The target is a bacterial NAD-dependent dehydratase.

Target sequence: MRIAIAGGTGTLGRQVADELRSRGHEVRVLSRRSPEYRVDLTTGDGLDEALVGCDVVVDASNNQTSTKDAARTLVEGSRRLLAAEDAAGVRHHVCVSIVGCDQVPMGYFKVKTEQEGVVEAGPVPWTVVRATQFHELMDMVFTKGARWRVLPVPRARLQTVASADAARAVADVAEAAPRRGRVEVTGPETVDARALARRWRSITGRRALLLPLPLPGKAGRALRAGVATSERPDVRGTVPFDDWLRDAVATRSRTSGPGADNGKRGSGDGTP

Starting minibinder: MTDEELAKLQELLIKKFEAFFGDGQNLKNSDENIDAFQASDEGKEAKKLLRKAAKEIKKERRRRRR

Co-folded model of the target and the binder:
Amino acid sequence: MRIAIAGGTGTLGRQVADELRSRGHEVRVLSRRSPEYRVDLTTGDGLDEALVGCDVVVDASNNQTSTKDAARTLVEGSRRLLAAEDAAGVRHHVCVSIVGCDQVPMGYFKVKTEQEGVVEAGPVPWTVVRATQFHELMDMVFTKGARWRVLPVPRARLQTVASADAARAVADVAEAAPRRGRVEVTGPETVDARALARRWRSITGRRALLLPLPLPGKAGRALRAGVATSERPDVRGTVPFDDWLRDAVATRSRTSGPGADNGKRGSGDGTP
Amino acid sequence: MTDEELAKLQELLIKKFEAFFGDGQNLKNSDENIDAFQASDEGKEAKKLLRKAAKEIKKERRRRRR
Repeated sequence: MRIAIAGGTGTLGRQVADELRSRGHEVRVLSRRSPEYRVDLTTGDGLDEALVGCDVVVDASNNQTSTKDAARTLVEGSRRLLAAEDAAGVRHHVCVSIVGCDQVPMGYFKVKTEQEGVVEAGPVPWTVVRATQFHELMDMVFTKGARWRVLPVPRARLQTVASADAARAVADVAEAAPRRGRVEVTGPETVDARALARRWRSITGRRALLLPLPLPGKAGRALRAGVATSERPDVRGTVPFDDWLRDAVATRSRTSGPGADNGKRGSGDGTP
Repeated sequence: MTDEELAKLQELLIKKFEAFFGDGQNLKNSDENIDAFQASDEGKEAKKLLRKAAKEIKKERRRRRR
């Protein structure tokens, strides 16, 4: 098939592109800086030319500088993309979204919920793929927080997924018929965010004090209740956070030279 | 740490939650947003309050070990 990917230079989009190419599909990466398929979703420039003869479009695009700007950019960009897809005869629009986004009253989750609504009301046969947070995101957040030697970690139930597992699920959806429904993609484990932070310290050897800092309000209650998780996802990723993280740490050690990155000083021996 | 200081810390971190967890599917964007926050005046204030909270927790833990 011929498949266009909006946001194909991002973490998920790049892996979706690589996965679909490896399966023998023709992939067009749409971006503002693409040498071949230069597209600006904020204006619609380049869309019509880029979509000629496309069978499927995967929207993994995220133009984020603020919540307010993100709403206008993503939602309006989705309208433009769907209109161009309809004109080109695209048969399947795959929208990448977030598990529980309609139940977390927080800026960016609201934006993804609105984007889903535009897709559902749009002229192209569609599937919405809701993924949980990536293992990679949690590693990044903990690493940057550990710079301050204090990690503020709220109570939240998480079910993080390897981005590679999510990319395979998105590729599978892109090859399948339009569902006109949602596909939930999760990692293999539901874990409290504080427990995940403790595992992160143990595996990385990084030192940081965990600060139990609750999130107030409706968003905090929703995250404690587990709305960012799914008991019966359509697709369950197979790579647990600990296994993924051990491999990531080992890879960093090989590329940075040998070292004592796995020091025992950061082991969690009991927090109050 | 006063209730006002705790509320300020929560406000600063909630206001920037999207910079931490916003579009987790675009890690480059999240990376840049976290760096920008940490370098900001708001980030420096959050760090100061976090360090204050950490000192109080460490003091309490030393008490319990004795």

All structures and binding effects here are model predictions, and experiments might show something different.

What happens with the swaps Q25N and I34K? The binder's Q25, in the loop after helix 1, hydrogen-bonds to the backbone of target S97 and rests on F134. Its I34, in helix 2, lies against target K144.

Result: Predicted binding is sharply reduced, and no reliable pose emerges. Placing a lysine beside the target's K144 may cause repulsion, though the swaps are not tested separately. The starting design remains the running best.

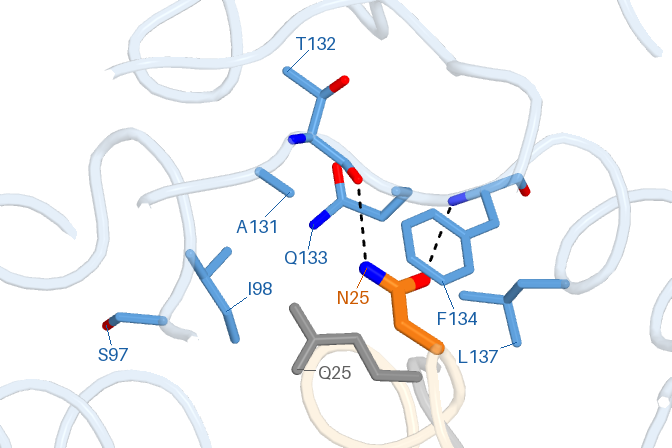
Q25N near target S97 and F134, with the old side chain gray, the new one orange and target residues blue. Here and below, any dashes link polar atoms that lie close in one sampled model; a bond that most other predictions lack is treated as absent in the text.

How do F17Y and G24T fare? In helix 1, the binder's F17 sits against target M106 and L215, while G24 in the loop only grazes target F134 and L137.

Result: The variant comes out far behind in the prediction, with no dependable placement, and is dropped. A hydroxyl may suit the nonpolar patch poorly, or the loop may need glycine's flexibility.

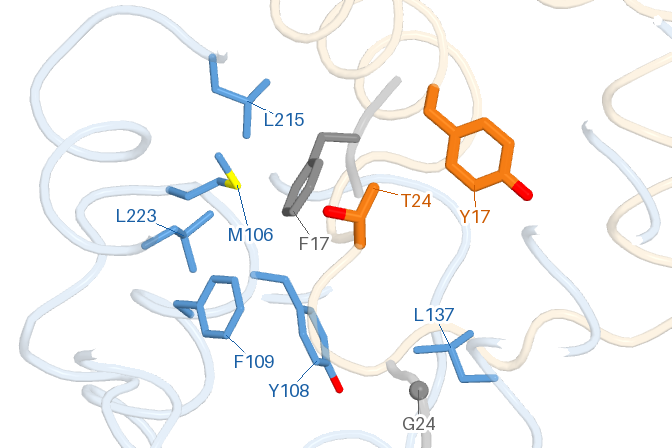
F17Y and G24T laid onto the earlier pose, near target M106, L137 and L215.

What about K16F alone? This lysine in the binder's helix 1 has no lasting contact with the target.

Result: Predicted binding is improved. F16 settles against target G145, W148 and P152, and the binder's F17 also reaches P152. An aromatic ring probably covers this nonpolar surface better than a charged chain. K16F enters the running best.

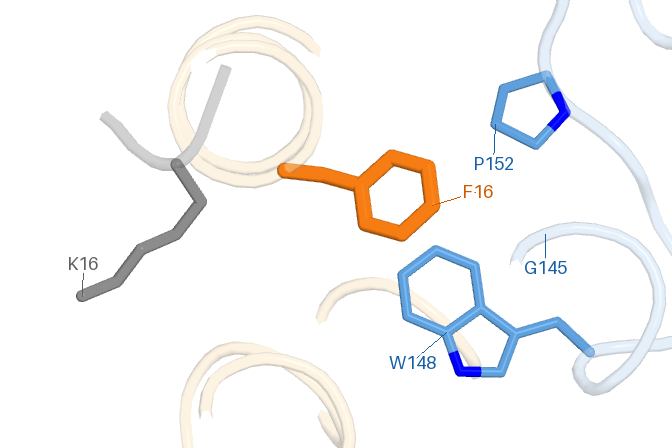
K16F beside target G145, W148 and P152.

What do G22L and Q38D do? The binder's loop residue G22 brushes target Y108. In helix 2, Q38 hydrogen-bonds to target R147 and the K144 backbone, and leans on W148.

Result: The pair is predicted to weaken binding and is discarded. L22 meets target S66 and Y108, and D38 hydrogen-bonds to W148, but the bonds to K144 and R147 disappear. Aspartate may be a poor substitute for glutamine's reach and donor group, or leucine may constrain the loop.

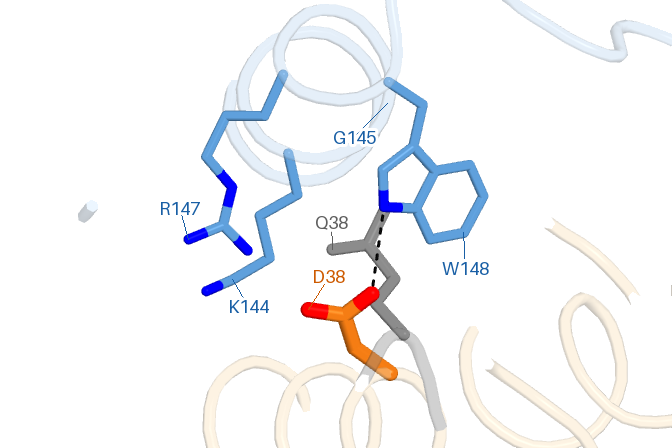
Q38D with target K144, R147 and W148.

How does the binder respond to Q10L and D35Q? Q10, in helix 1, is in faint contact with target P214 and P216. D35, in helix 2, forms salt bridges with target K144 and R147.

Result: The change is computed to be highly unfavorable, leaving no trustworthy pose. Both swaps alter polar groups, but this variant cannot show which matters. The running best stands.

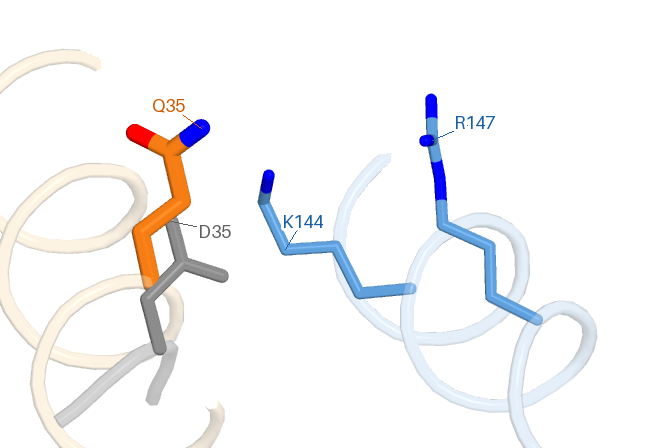
D35Q near target K144 and R147.

What follows from I57Y and R66L? The binder's I57, in helix 3, touches target L211, and its terminal R66 has no regular partner.

Result: This variant comes out ahead in the prediction, and both swaps are carried forward. Y57 spreads over target L209, L211 and P212, while L66 still makes no stable contact. Broader coverage of this nonpolar strand is a plausible reason, although I57Y is not tested alone.

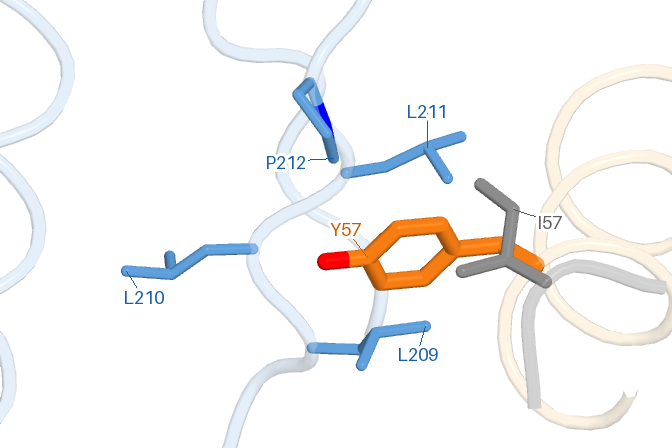
I57Y against target L209, L211 and P212.

What if F17M, A46P and L50Y are combined? The binder's F17 now touches target P154 and L215. In helix 3, A46 contacts target W148, and L50 contacts W148 and P152.

Result: Predicted binding is greatly reduced, so none is kept. M17 loses P154, P46 stays on W148, and Y50 adds V150. The binder's R51 also comes near the like charge of target R149. Proline may disrupt helix 3, and losing the ring at 17 could add to the cost.

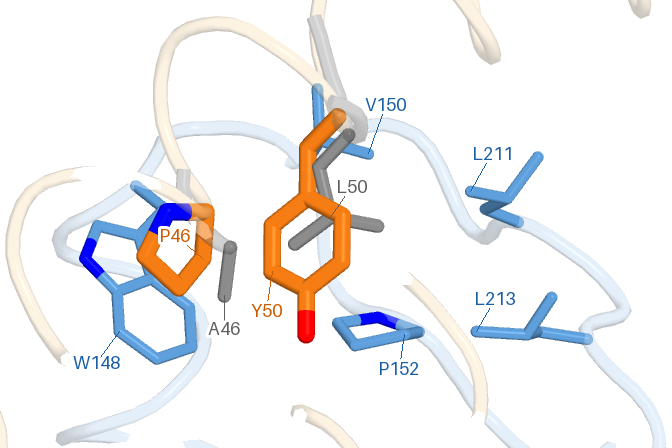
L50Y and A46P near target W148, V150 and P152.

Where do I14V, D23Q and D35Q lead? The binder's I14, in helix 1, rests on target P216, D23 in the loop rests on Y108, and D35 pairs with K144 and R147.

Result: Predicted binding is essentially unchanged, as is the running best. V14 keeps P216. Q23 hydrogen-bonds to the target backbone at S97, A131 and F134 and lies against I98, while Q35 gives up the salt bridges. Gains and losses may cancel. D35Q is tolerated here, so it need not explain the earlier collapse alongside Q10L.

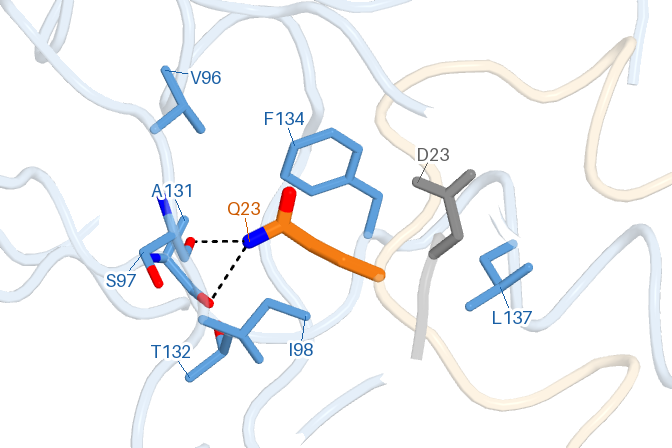
D23Q near target S97, I98, A131 and F134, with the old binder laid onto the new pose.

What is the effect of L9F and F37L? The binder's L9, in helix 1, touches target L213, and F37, in helix 2, touches W148.

Result: The variant falls behind in the prediction and is set aside. F9 still meets L213, but L37 no longer holds W148. The missing aromatic contact may contribute, though the loop's contacts also rearrange.

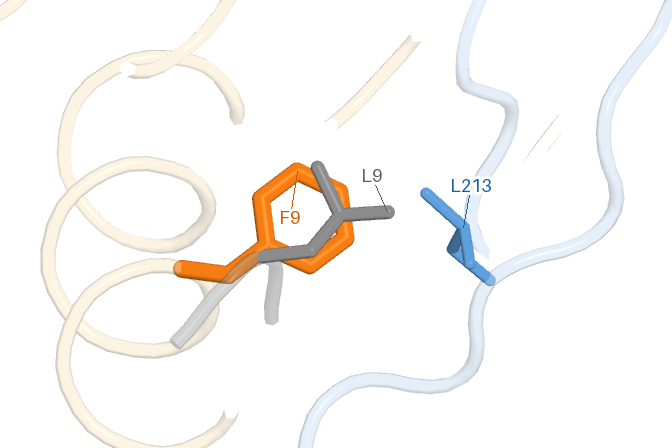
L9F beside target L213.

How do I14E, Q25N and N29Q work together? The binder's I14 contacts target P216, Q25 contacts F134 and the S97 backbone, and N29, in helix 2, contacts Q64.

Result: The trio is predicted to strengthen binding and joins the running best. E14 stays on P216, Q29 moves to T65, and N25 hydrogen-bonds to the backbone of target T132 and F134. The shorter amide may fit this site well, but no single swap can take the credit. Q25N's success in this company casts more suspicion on I34K in the first variant, though the background has changed too.

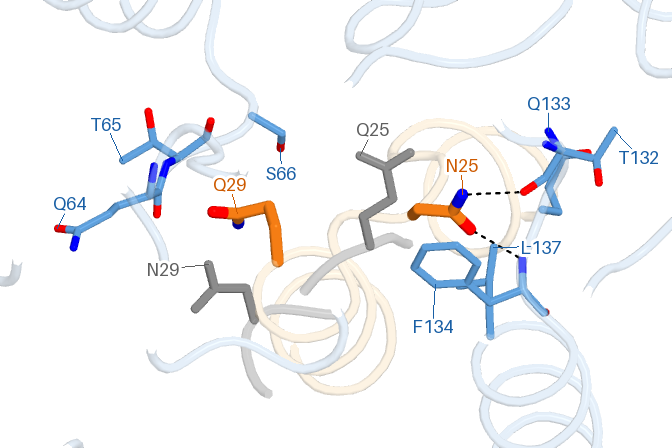
Q25N and N29Q with target Q64, T65, T132 and F134.

What do D23Y and D31A bring? The binder's D23 now only skims target S66 and Y108. D31, in helix 2, touches target M140 and forms a salt bridge with K144.

Result: The swaps are computed to be favorable, and both are adopted. The pose shifts, and Y23 nestles among target L12, A60, N62, V96, I98, Y108 and F134, hydrogen-bonding to the A60 backbone. A31 keeps M140 but loses the salt bridge. Filling this largely nonpolar pocket probably outweighs that loss, though the two effects are not separated.

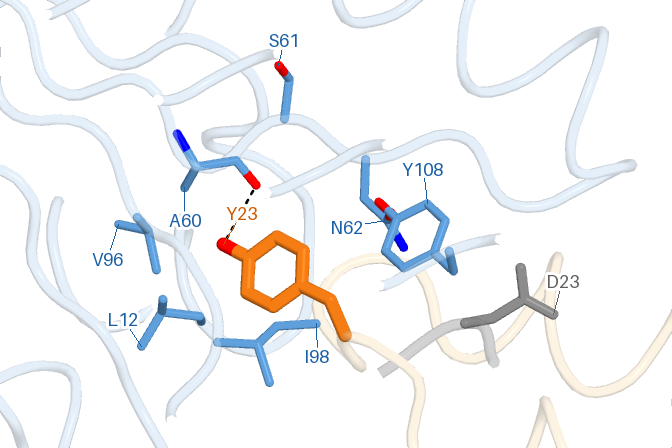
D23Y among target L12, A60, N62, V96, I98 and Y108, with the old binder laid onto the new pose.

What comes of Q10Y and N26D? The binder's Q10 now hydrogen-bonds to the backbone of target P214 and touches P216. N26, in the loop, lightly brushes target N62.

Result: Predicted binding holds about level, and neither is retained. Y10 preserves the hydrogen bond and adds L213, while D26 sits closer against N62. The binder's L9 loses L213, so the tyrosine may simply take over an existing contact.

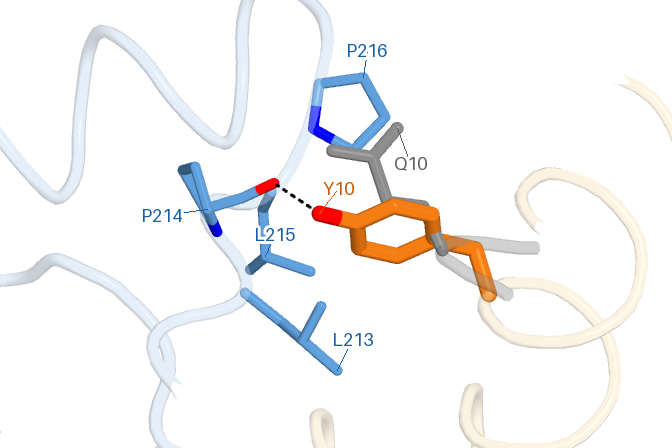
Q10Y along target L213, P214 and P216.

What does G24E do on its own? This glycine in the binder's loop makes only slight contact with target T11 and F134.

Result: Predicted binding is reduced, and G24 stays. E24 touches target Q133, F134 and L137 and hydrogen-bonds to the F134 backbone, yet the binder's Y23 loses its packing against A60. A charged side chain here may crowd the loop or be costly to bury.

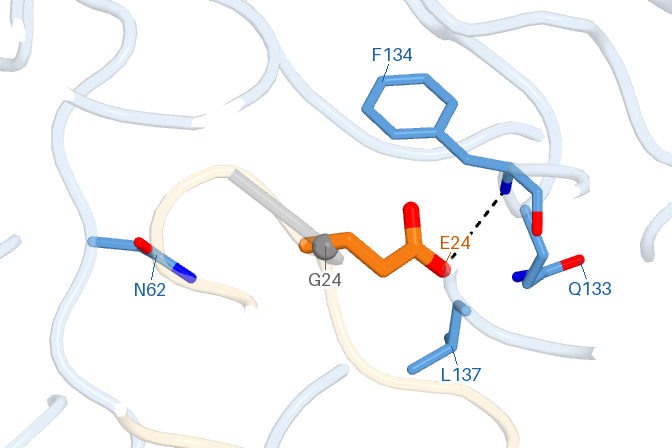
G24E near target Q133, F134 and L137.

And G24E together with S30A? The glycine again lies near target T11 and F134, while the binder's S30, in helix 2, grazes Q64 and M140.

Result: The prediction shows no clear difference, so the running best is retained. E24 now hydrogen-bonds to target Q133 and touches I98 and L137, while A30 makes little contact. S30A appears to offset the glutamate's cost, perhaps by stabilizing the helix, but its own contacts do not explain this.

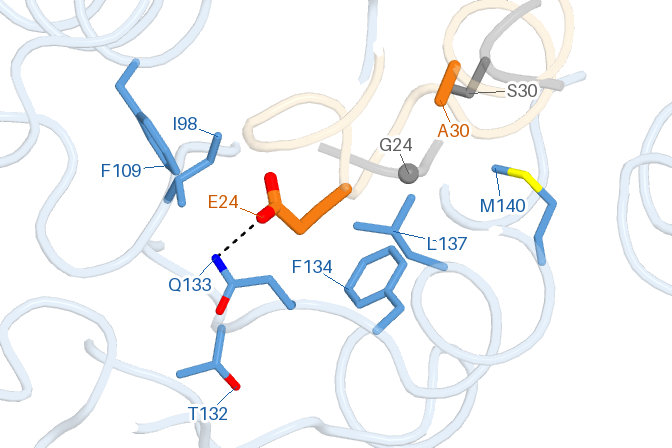
G24E and S30A with target I98, Q133, L137 and M140.

How do Q10E, Q29F and Q38E perform? The binder's Q10 engages target P214 and P216, Q29 has no consistent partner, and Q38 engages K144, R147 and W148.

Result: The combination is predicted to weaken binding and is left out. In a shifted pose, F29 lies on target N63, Q64, T65 and Y108, and E38 forms a salt bridge with R147. However, E10 loses its contacts and E38 loses the K144 backbone bond. Glutamate cannot donate hydrogen bonds to backbone carbonyls as glutamine can, which may account for both losses.

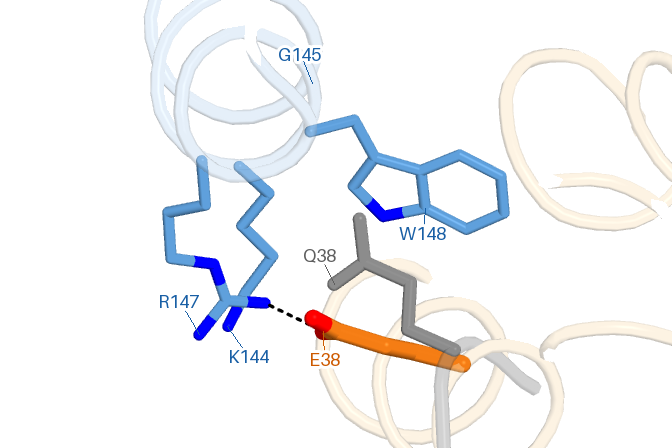
Q38E beside target K144, R147 and W148.

What happens with L13F, L27A and F37I? The binder's L13, in helix 1, touches target W148 and P152. In helix 2, L27 touches target T11, E136 and L137, and F37 touches W148.

Result: The variant comes out behind in the prediction and is not kept. The pose moves, with F13 reaching target P152, P154 and L213 through L215, while the binder's F16 loses V141, G145 and L151. A27 and I37 make little or no contact. The larger ring may displace helix 1 while the smaller side chains loosen helix 2.

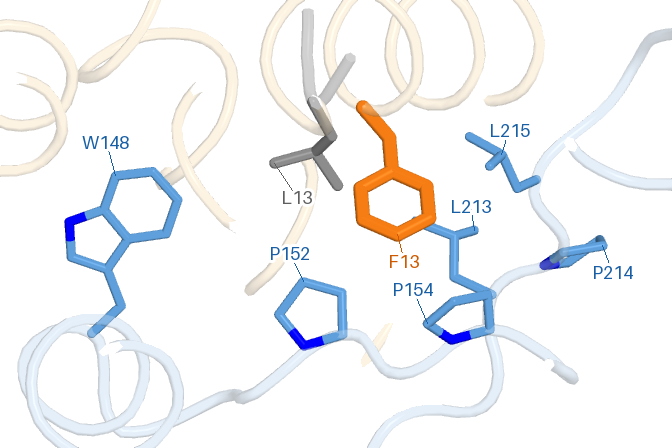
L13F among target W148, P152, P154, L213 and L215.

The best design overall carries I14E, K16F, D23Y, Q25N, N29Q, D31A, I57Y and R66L. It comes out far ahead of the start in predicted binding, and its interface is modelled with confidence.

Final sequence: MTDEELAKLQELLEKFFEAFFGYGNNLKQSAENIDAFQASDEGKEAKKLLRKAAKEYKKERRRRRL

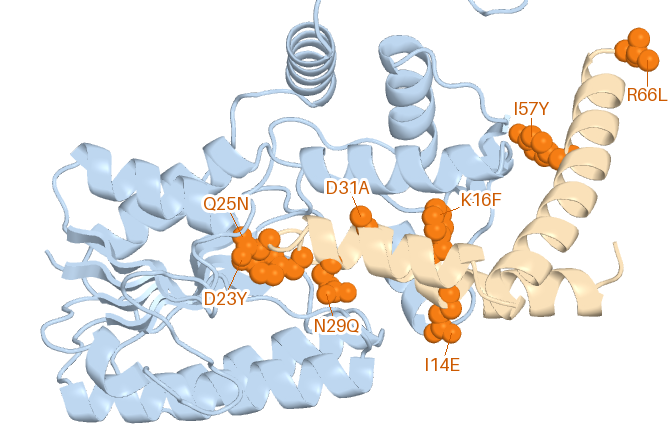
The final complex, with the target pale blue, the binder pale orange and side chains that differ from the start as orange spheres.

For this target, the predictions favor broad nonpolar coverage. The binder's L13, F16, F17, F20 and F21 cover the surface around target V141, W148, P152 and P154, with K16F the only gain traced to a single swap. Binder F37 and L50 also rest on W148, Y57 covers L209 through P212, and L27 and I34 lie along the target helix from E136 to K144. In the binder's loop, the favored arrangement is a pocket-filling tyrosine at 23, glycine at 24, and an asparagine at 25 that ends up bonding to the backbone of target G7, T11 through G13 and A60. Binder positions 10 and 38 appear to suit side chains that can donate hydrogen bonds to the target backbone, while the salt bridges at 31 and 35 look negotiable.

On evidence mostly from combined swaps, the predictions argue against acidic residues at binder positions 10 and 38, lysine at 34, proline at 46, and replacing phenylalanine at 17 or 37. They also give no reason to add a side chain at 24, even though it can make new contacts.